Researcher: The target is outer membrane protein assembly factor BamD from Bacteroidales.

Target sequence: MNKHILSLLALLLMLCACGGDDTNQKASCMLSDARFALKYGHYAEARDSIMALRQKYPTAIEARRQAILLLDSIEMTAAADSMKNAQGEEWERLHIKQQFFERKLLEDKKKDAE

Starting minibinder: MKKEFKELVEALEEAVPKTKNPEYKKALEELIEALKKEDPVAILAALNELAEYSDDFSLSELKLFPDVLGAVTDDDEMAERLKEAV

In silico complex, binder last:
């Protein structure tokens, strides 16, 4: 049961990525790549994917809205991670950066839900 | 111009000449222009653009950015204008 459900979900993801509007499909794939990179702590790669998405697919409105939220998450998480090895003024800088993106993510989520 | 917005503009204008990254500098200039217009949609759009340059943020700018965000989200008039601009 669980293997068939997971297989169906994986197939549906592949169909969604492959079967729609080429522009929106490509933008969605880049968004998924950025989410994967973030999950494994590859923040520079995640950020680069978001920047490329915004430049290459300006008309993919939904993907761009999700990219705003994801970039906030990337920057918040990266700053929090970097604080683990930081001291003094650098720690203060990273702490404020983490707090700014945490607040921005909250506000962007509220705007997105409207 | 509201006092809060004027103070933010003045502080950000001091930071612009010090930044070396021309793309980040342009994003800061767009934020300043949006603040001068008191346009909440433009302010948020500028914050979204400058987010890509988080490695270029100075401590002085980082201390200002929460205030910029708060100027839009914590003021009832600005929040209402943001809702209407959807």
């Amino acid at each position: 049961m669980n293997k068939h459900i997971l297989s169906l979900l994986a197939l549906l993801l592949m169909l969604c990525a492959c079967g729609g509007d080429d522009t929106n499909q490509k933008a969605s794939c880049m968004l998924s790549d950025a989410r994967f990179a973030l999950k494994y702590g590859h923040y520079a790669e995640a950020r680069d994917s978001i920047m490329a998405l915004r430049q290459k697919y300006p008309t993919a409105i939904e993907a761009r809205r999700q990219a705003i939220l994801l970039l906030d998450s990337i920057e918040m998480t990266a700053a929090a991670d970097s604080m683990k090895n930081a001291q003094g003024e650098e720690w203060e800088r990273l702490h404020i950066k983490q707090q700014f993106f945490e607040r921005k993510l909250l506000e962007d989520k509220k705007k997105d839900a409207e | 111009m509201k006092k809060e917005f004027k103070e933010l503009v003045e502080a950000l204008e001091e930071a612009v000449p010090k930044t070396k990254n021309p793309e980040y500098k342009k994003a800061l200039e767009e934020l300043i222009e949006a603040l001068k217009k008191e346009d909440p949609v433009a302010i948020l759009a500028a914050l979204n653009e400058l987010a890509e340059y988080s490695d270029d943020f100075s401590l002085s700018e980082l201390k200002l950015f929460p205030d910029v965000l708060g100027a839009v989200t914590d003021d009832d008039e600005m929040a209402e204008r943001l809702k209407e601009a959807v």

All structures and outcomes here are computed predictions, not measurements.

What happens when the binder's Leu62 goes to Ala and Phe65 to Leu, both in helix 4?

Modeller: That mutant is a poorer predicted binder. Leu62 lies against the target's Arg93, Ile96 and Lys97, whereas Ala reaches only Ile96. Leu65 still meets target Phe100, but without an aromatic ring. Both swaps shrink the nonpolar surface, so either could be responsible.

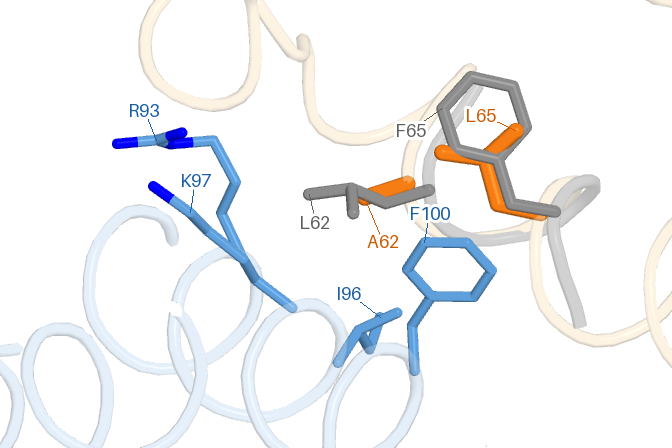
Leu62 to Ala and Phe65 to Leu beside target Arg93, Ile96, Lys97 and Phe100, with old side chains gray, new ones orange and target residues blue. The close-ups each come from a single predicted structure, whose polar contacts are dashed; a bond that most other predictions lack is treated as absent in the text.

Researcher: Further along that helix, what about Leu69 to Ser with Asp74 to Glu?

Modeller: Predicted affinity falls sharply, and no reliable binding arrangement emerges. In the parent sequence, Leu69 covers the target's Phe100, Arg103 and Lys104, while Asp74 forms a salt bridge with Arg103. Small, polar Ser probably cannot cover that patch, and the longer Glu may misplace the charge.

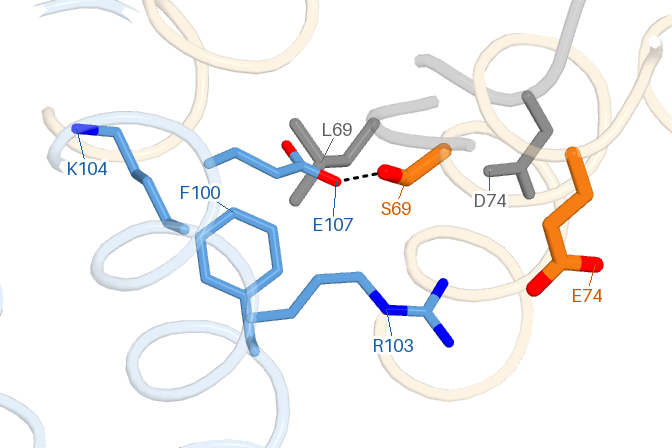
Leu69 to Ser and Asp74 to Glu, with target Phe100, Arg103, Lys104 and Glu107.

Researcher: And Asp55 to Glu in helix 3, with Pro66 to Tyr in helix 4?

Modeller: Those swaps are predicted to improve binding, and both enter the parent sequence. Glu55 keeps the salt bridge to target Arg47 and rests against its side chain, but gives up the bridge to Lys97. Pro66 meets only target Phe100, while Tyr also reaches Gln99 and Arg103. The binder's Leu47 now touches Phe100 too. Broader packing may explain the gain, though neither swap is tested alone.

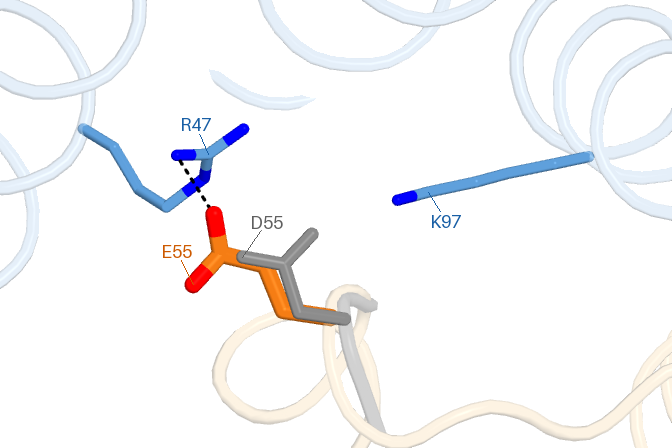
Asp55 to Glu, with target Arg47 and Lys97.

Researcher: How about Asn48 to Gln, Phe57 to Ile and Leu59 to Ile?

Modeller: This is a much poorer predicted binder, with no dependable placement on the target. Asn48, in helix 3, hydrogen-bonds to target Lys104 and touches Ile68. Phe57, in the following loop, rests on target Phe101, and Leu59, in helix 4, on Glu89, Glu92 and Arg93. The swaps look conservative, but extra length or branching near the backbone could spoil a close fit.

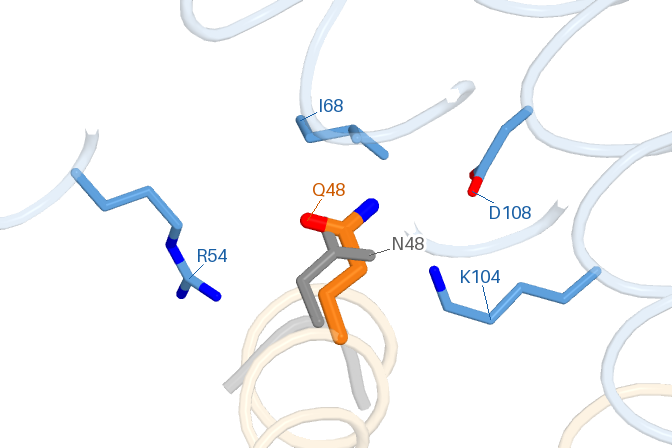
Asn48 to Gln, with target Arg54, Ile68, Lys104 and Asp108.

Researcher: What does Glu49 to Arg in helix 3 do, alongside Lys83 to Ile in helix 5?

Modeller: It is predicted to diminish binding greatly, and the binder docks differently. Glu49 pairs with target Arg54, while Arg49 finds no stable partner, plausibly because like charges repel. Lys83 only grazes target Glu114. Ile83 lands on the target's Phe100 and Phe101, perhaps drawing the binder out of place.

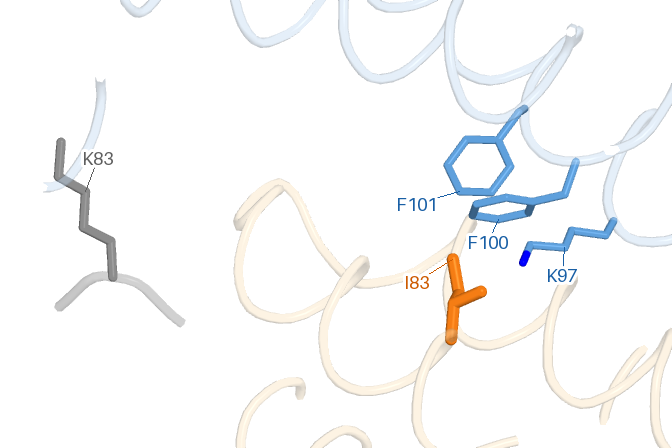
Lys83 to Ile near target Lys97, Phe100 and Phe101, with the parent overlaid on the mutant's pose.

Researcher: Suppose Leu59 becomes Glu and Lys83 becomes Gln?

Modeller: Predicted affinity drops steeply, again in another binding arrangement. Glu59 leaves the leucine's site for target Gln55, and Gln83 ends up against target Glu92. An acid at 59 would face the target's Glu89 and Glu92, so repulsion is a reasonable suspect.

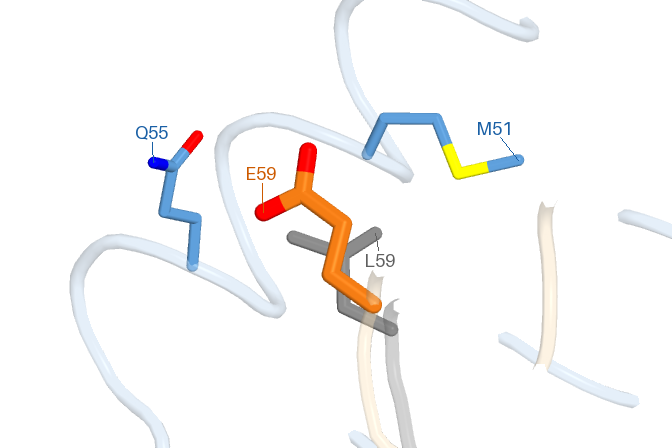
Leu59 to Glu near target Met51 and Gln55, with the parent overlaid on the mutant's pose.

Researcher: What about Ala51 to Leu in helix 3, with Leu59 to Gln and Leu69 to Met?

Modeller: Together they are predicted to be strongly deleterious. Ala51 sits against target Phe101, and Leu adds contacts with Leu71 and Lys104. But the binder shifts, separating its Glu52 from target Arg54 and its Ser54 from target Glu75. Gln59 trades the target's Glu89 and Glu92 for Ile96, while Met69 keeps the leucine's partners. The extra bulk at 51 may wedge helix 3 out of position.

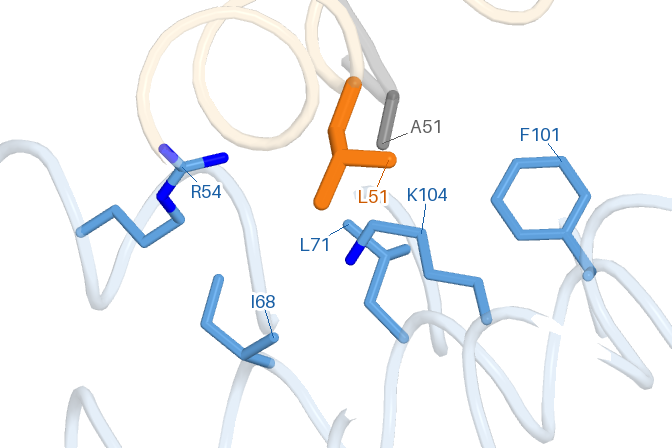
Ala51 to Leu, with target Arg54, Ile68, Leu71, Phe101 and Lys104.

Researcher: And Leu47 to Ala in helix 3, with Phe57 to Val and Phe65 to Leu?

Modeller: These are predicted to impair binding severely, leaving the binder's position uncertain. Its Leu47 and Phe65 both contact target Phe100, and its Phe57 contacts Phe101. Every swap removes nonpolar bulk, probably leaving those target rings poorly covered.

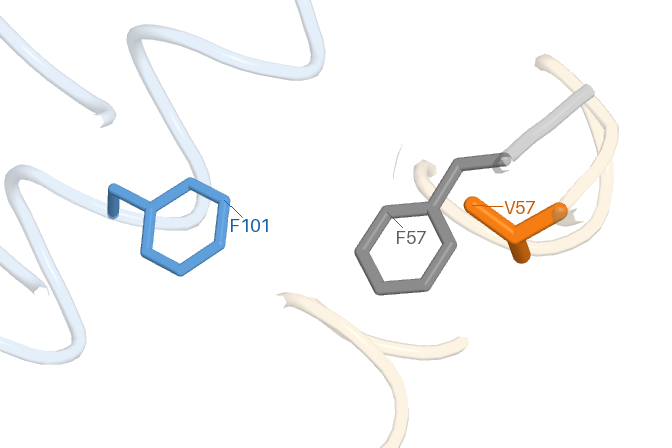
Phe57 to Val near target Phe101, with the mutant overlaid on the parent's pose.

Researcher: Within helix 3, how does Asn48 to Ala with Glu52 to Arg fare?

Modeller: It is a far poorer predicted binder, and it slips on the target. Ala48 loses the hydrogen bonds to the target's Arg54 and Lys104, along with the Ile68 contact. Arg52 still touches target Met51, but the salt bridge to Arg54 is gone. Placing another positive charge beside that arginine is likely unfavorable.

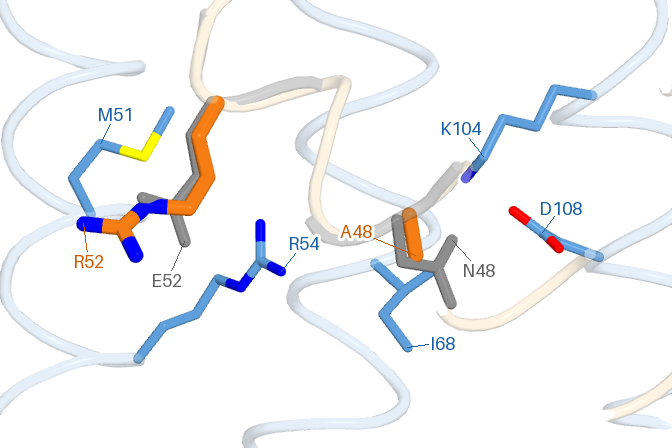
Glu52 to Arg and Asn48 to Ala, with target Met51, Arg54, Ile68, Lys104 and Asp108.

Researcher: What follows from Asp74 to Tyr and Lys83 to Glu?

Modeller: Predicted affinity falls a long way, and the binder adopts a different orientation. Tyr74 hydrogen-bonds to the backbone of target Phe100 and lies along Arg103, Lys104 and Glu107, while Glu83 makes no lasting contact. The new packing may not compensate for losing the salt bridge from Asp74 to Arg103.

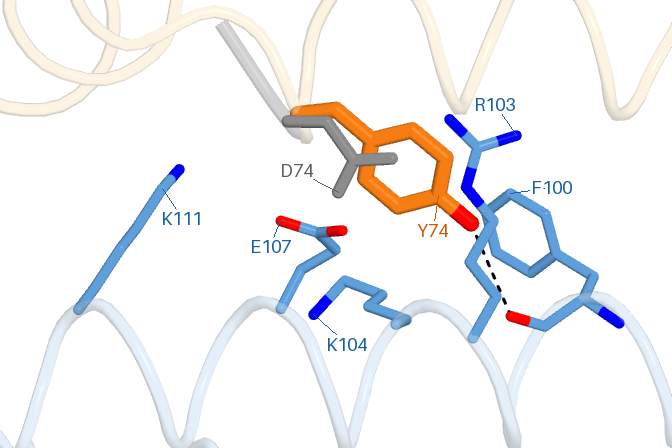
Asp74 to Tyr near target Phe100, Arg103, Lys104, Glu107 and Lys111, with the parent overlaid on the mutant's pose.

Researcher: And Leu59 to Lys together with Asp74 to Glu?

Modeller: The pair is predicted to be highly deleterious, with no trustworthy complex to inspect. Lys could in principle suit the target's Glu89 and Glu92, though Arg93 is also close. Glu74 appears in an earlier mutant with the same result, which casts suspicion on it without isolating it.

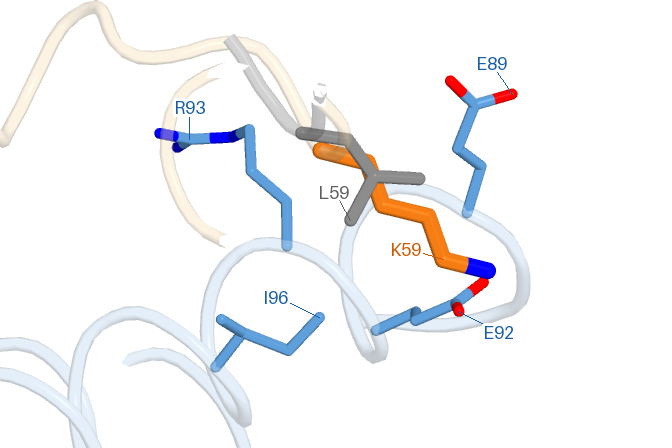
Leu59 to Lys near target Glu89, Glu92, Arg93 and Ile96, with the mutant overlaid on the parent's pose.

Researcher: What if Leu59 to Lys comes instead with Glu55 to Asp and, in helix 4, Thr73 to Ser?

Modeller: That is predicted to diminish binding, though less severely. Lys59 forms salt bridges with the target's Glu89 and Glu92, but the binder's Lys63 loses its bridge to Glu92. Asp55 regains target Lys97 yet sits near the like-charged Glu75. Ser73 preserves the contacts with target Arg103 and Glu107. The binder's Ser54 and Phe57 also lose packing on target Glu75 and Phe101, respectively, so the new charge pairs seem to come at a cost.

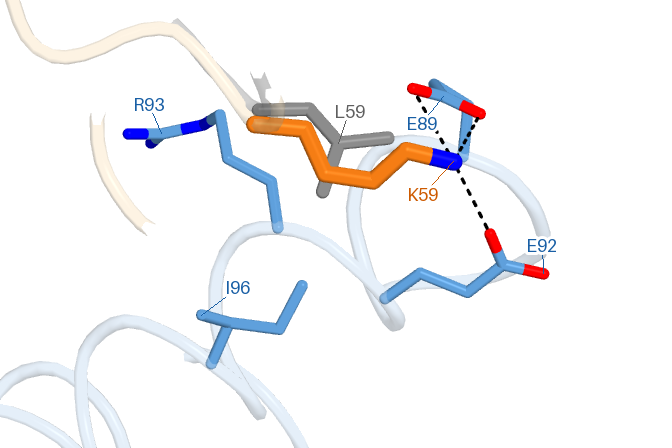
Leu59 to Lys, with target Glu89, Glu92, Arg93 and Ile96.

Researcher: How about Ser58 to Tyr in the loop, with Leu62 to Met?

Modeller: The mutant is a much poorer predicted binder and has no convincing docked position. Ser58 only brushes target Arg93, while Leu62 rests on Arg93 and Lys97. Tyr might crowd the loop, or flexible Met might fit less snugly, but the contacts do not settle it.

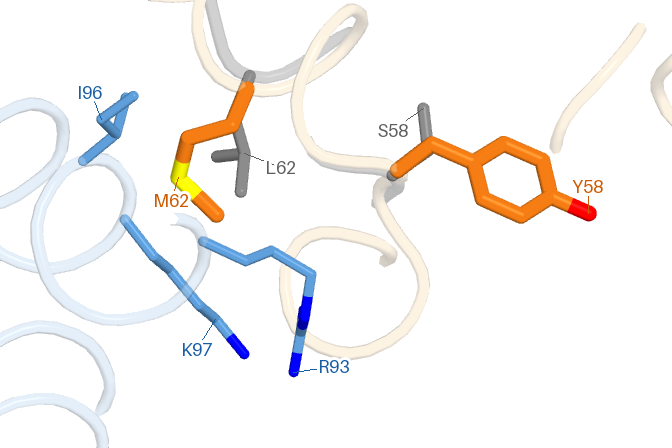
Leu62 to Met and Ser58 to Tyr near target Arg93, Ile96 and Lys97, with the mutant overlaid on the parent's pose.

Researcher: And Glu55 to Leu, Phe57 to Met and Lys83 to Arg?

Modeller: They are predicted to impair binding heavily, and the model cannot place the binder with confidence. Leu55 cannot form a salt bridge with target Arg47, and Met57 offers no ring to target Phe101. Those losses seem likelier causes than exchanging positive residues at 83.

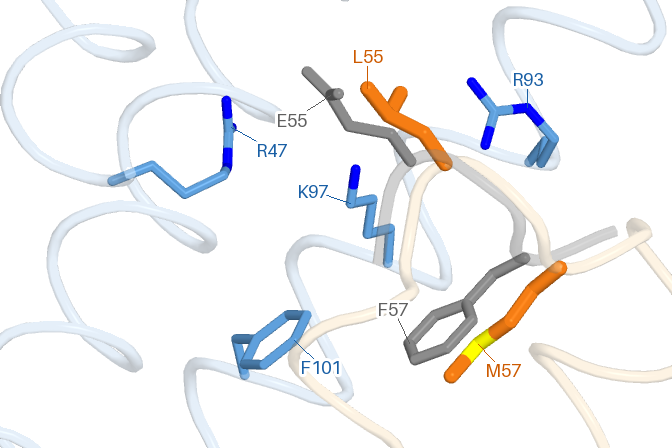
Glu55 to Leu and Phe57 to Met near target Arg47, Arg93, Lys97 and Phe101, with the mutant overlaid on the parent's pose.

Researcher: What about Ser54 to Ala in helix 3, with Val86 to Gln at the binder's C terminus?

Modeller: Predicted affinity rises, so this becomes the parent sequence. Ala54 gives up the hydrogen bond to target Glu75, but stays against Glu75 and Phe101 and keeps its backbone bond to Lys97. Val86 scarcely reaches target Lys111, whereas Gln lies against Lys111 and Glu114. The binder's Asn48 loses its backbone bond to target Arg54. Alanine's preference for helices or glutamine's longer reach could outweigh those losses.

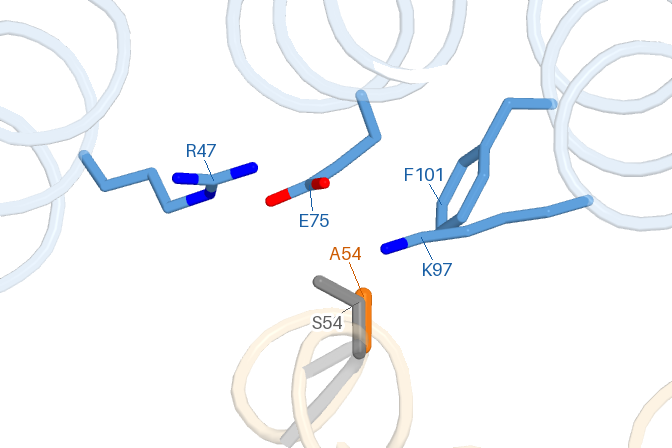
Ser54 to Ala, with target Arg47, Glu75, Lys97 and Phe101.

Researcher: What do Leu44 to Met, Asn48 to Asp and Glu52 to Leu do in helix 3?

Modeller: They are predicted to boost binding, and all are carried forward. Met44 settles against target Glu107, which Leu hardly touches. Asp48 forms salt bridges with the target's Lys104 and Lys111 and restores the backbone bond to Arg54, despite lying near Asp108. Leu52 gives up the salt bridge to Arg54 but packs against that residue, Met51 and Leu71 on the target. The binder's Ala51 also gains target Leu71, and its Leu82 gains Glu107. Better charge matching and nonpolar packing may both contribute.

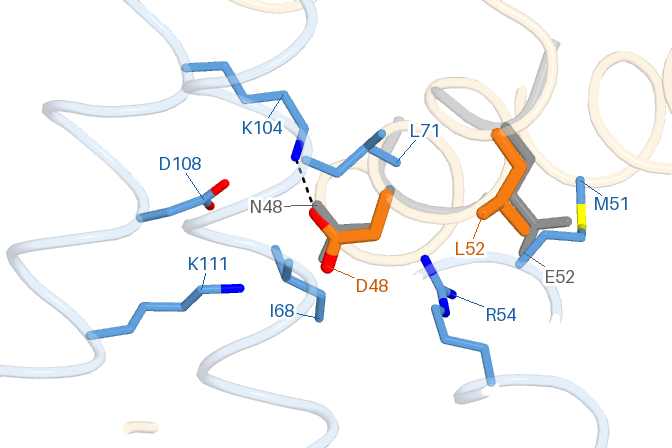
Asn48 to Asp and Glu52 to Leu, with target Met51, Arg54, Ile68, Leu71, Lys104, Asp108 and Lys111.

Researcher: And Phe65 to Tyr, with Leu82 to Val in helix 5?

Modeller: That is predicted to be neutral, so the parent sequence stays. Tyr65 keeps a ring against target Phe100, and Val82 touches target Lys111 instead of Glu107. The binder's Met44 and Leu47 lose their contacts with Glu107 and Phe100, respectively, at little apparent net cost.

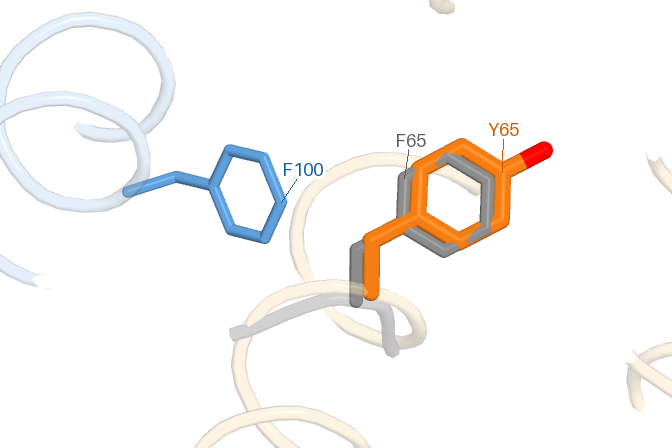
Phe65 to Tyr, with target Phe100.

Researcher: Which design comes out best overall?

Modeller: The one combining Leu44 to Met, Asn48 to Asp, Glu52 to Leu, Ser54 to Ala, Asp55 to Glu, Pro66 to Tyr and Val86 to Gln. It is a far better predicted binder than the start, with a confidently modelled interface.

Final sequence: MKKEFKELVEALEEAVPKTKNPEYKKALEELIEALKKEDPVAIMAALDELALYAEDFSLSELKLFYDVLGAVTDDDEMAERLKEAQ

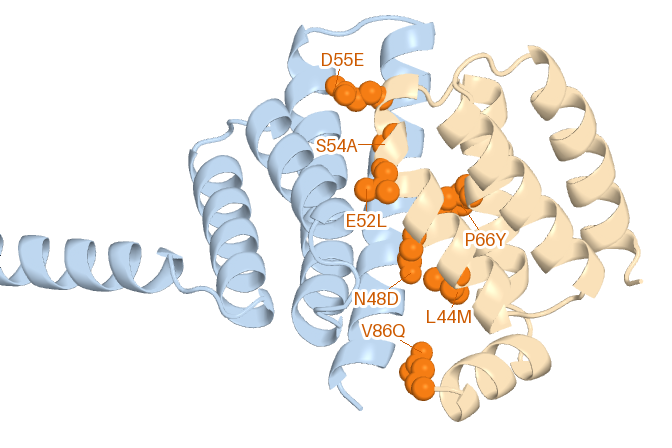
The whole final complex, with the target pale blue, the binder pale orange and side chains that differ from the start as orange spheres.

Researcher: So what does this target want from a binder?

Modeller: The predictions favor nonpolar cover from helices 3 and 4 and the loop between them. Around target Phe100, that means binder Leu47, Leu69, Tyr66 and an aromatic ring at 65. Target Phe101 suits binder Phe57 and small alanines at 51 and 54. Leucines fit at binder position 52, by target Met51 and Leu71, and at 59 and 62, along target Arg93.

They also favor acids facing the target's positive residues: binder Asp48 by Lys104 and Lys111, Glu49 by Arg54, Glu55 by Arg47 and Asp74 by Arg103. At the edge, binder Met44 and Gln86 reach target Glu107 and Lys111.

They disfavor arginine at binder positions 49 and 52, extra bulk at 51, smaller side chains at 62 and 69, and replacing Phe57, Leu59 or Asp74. Because every mutant combines swaps, these preferences for individual positions remain inferences.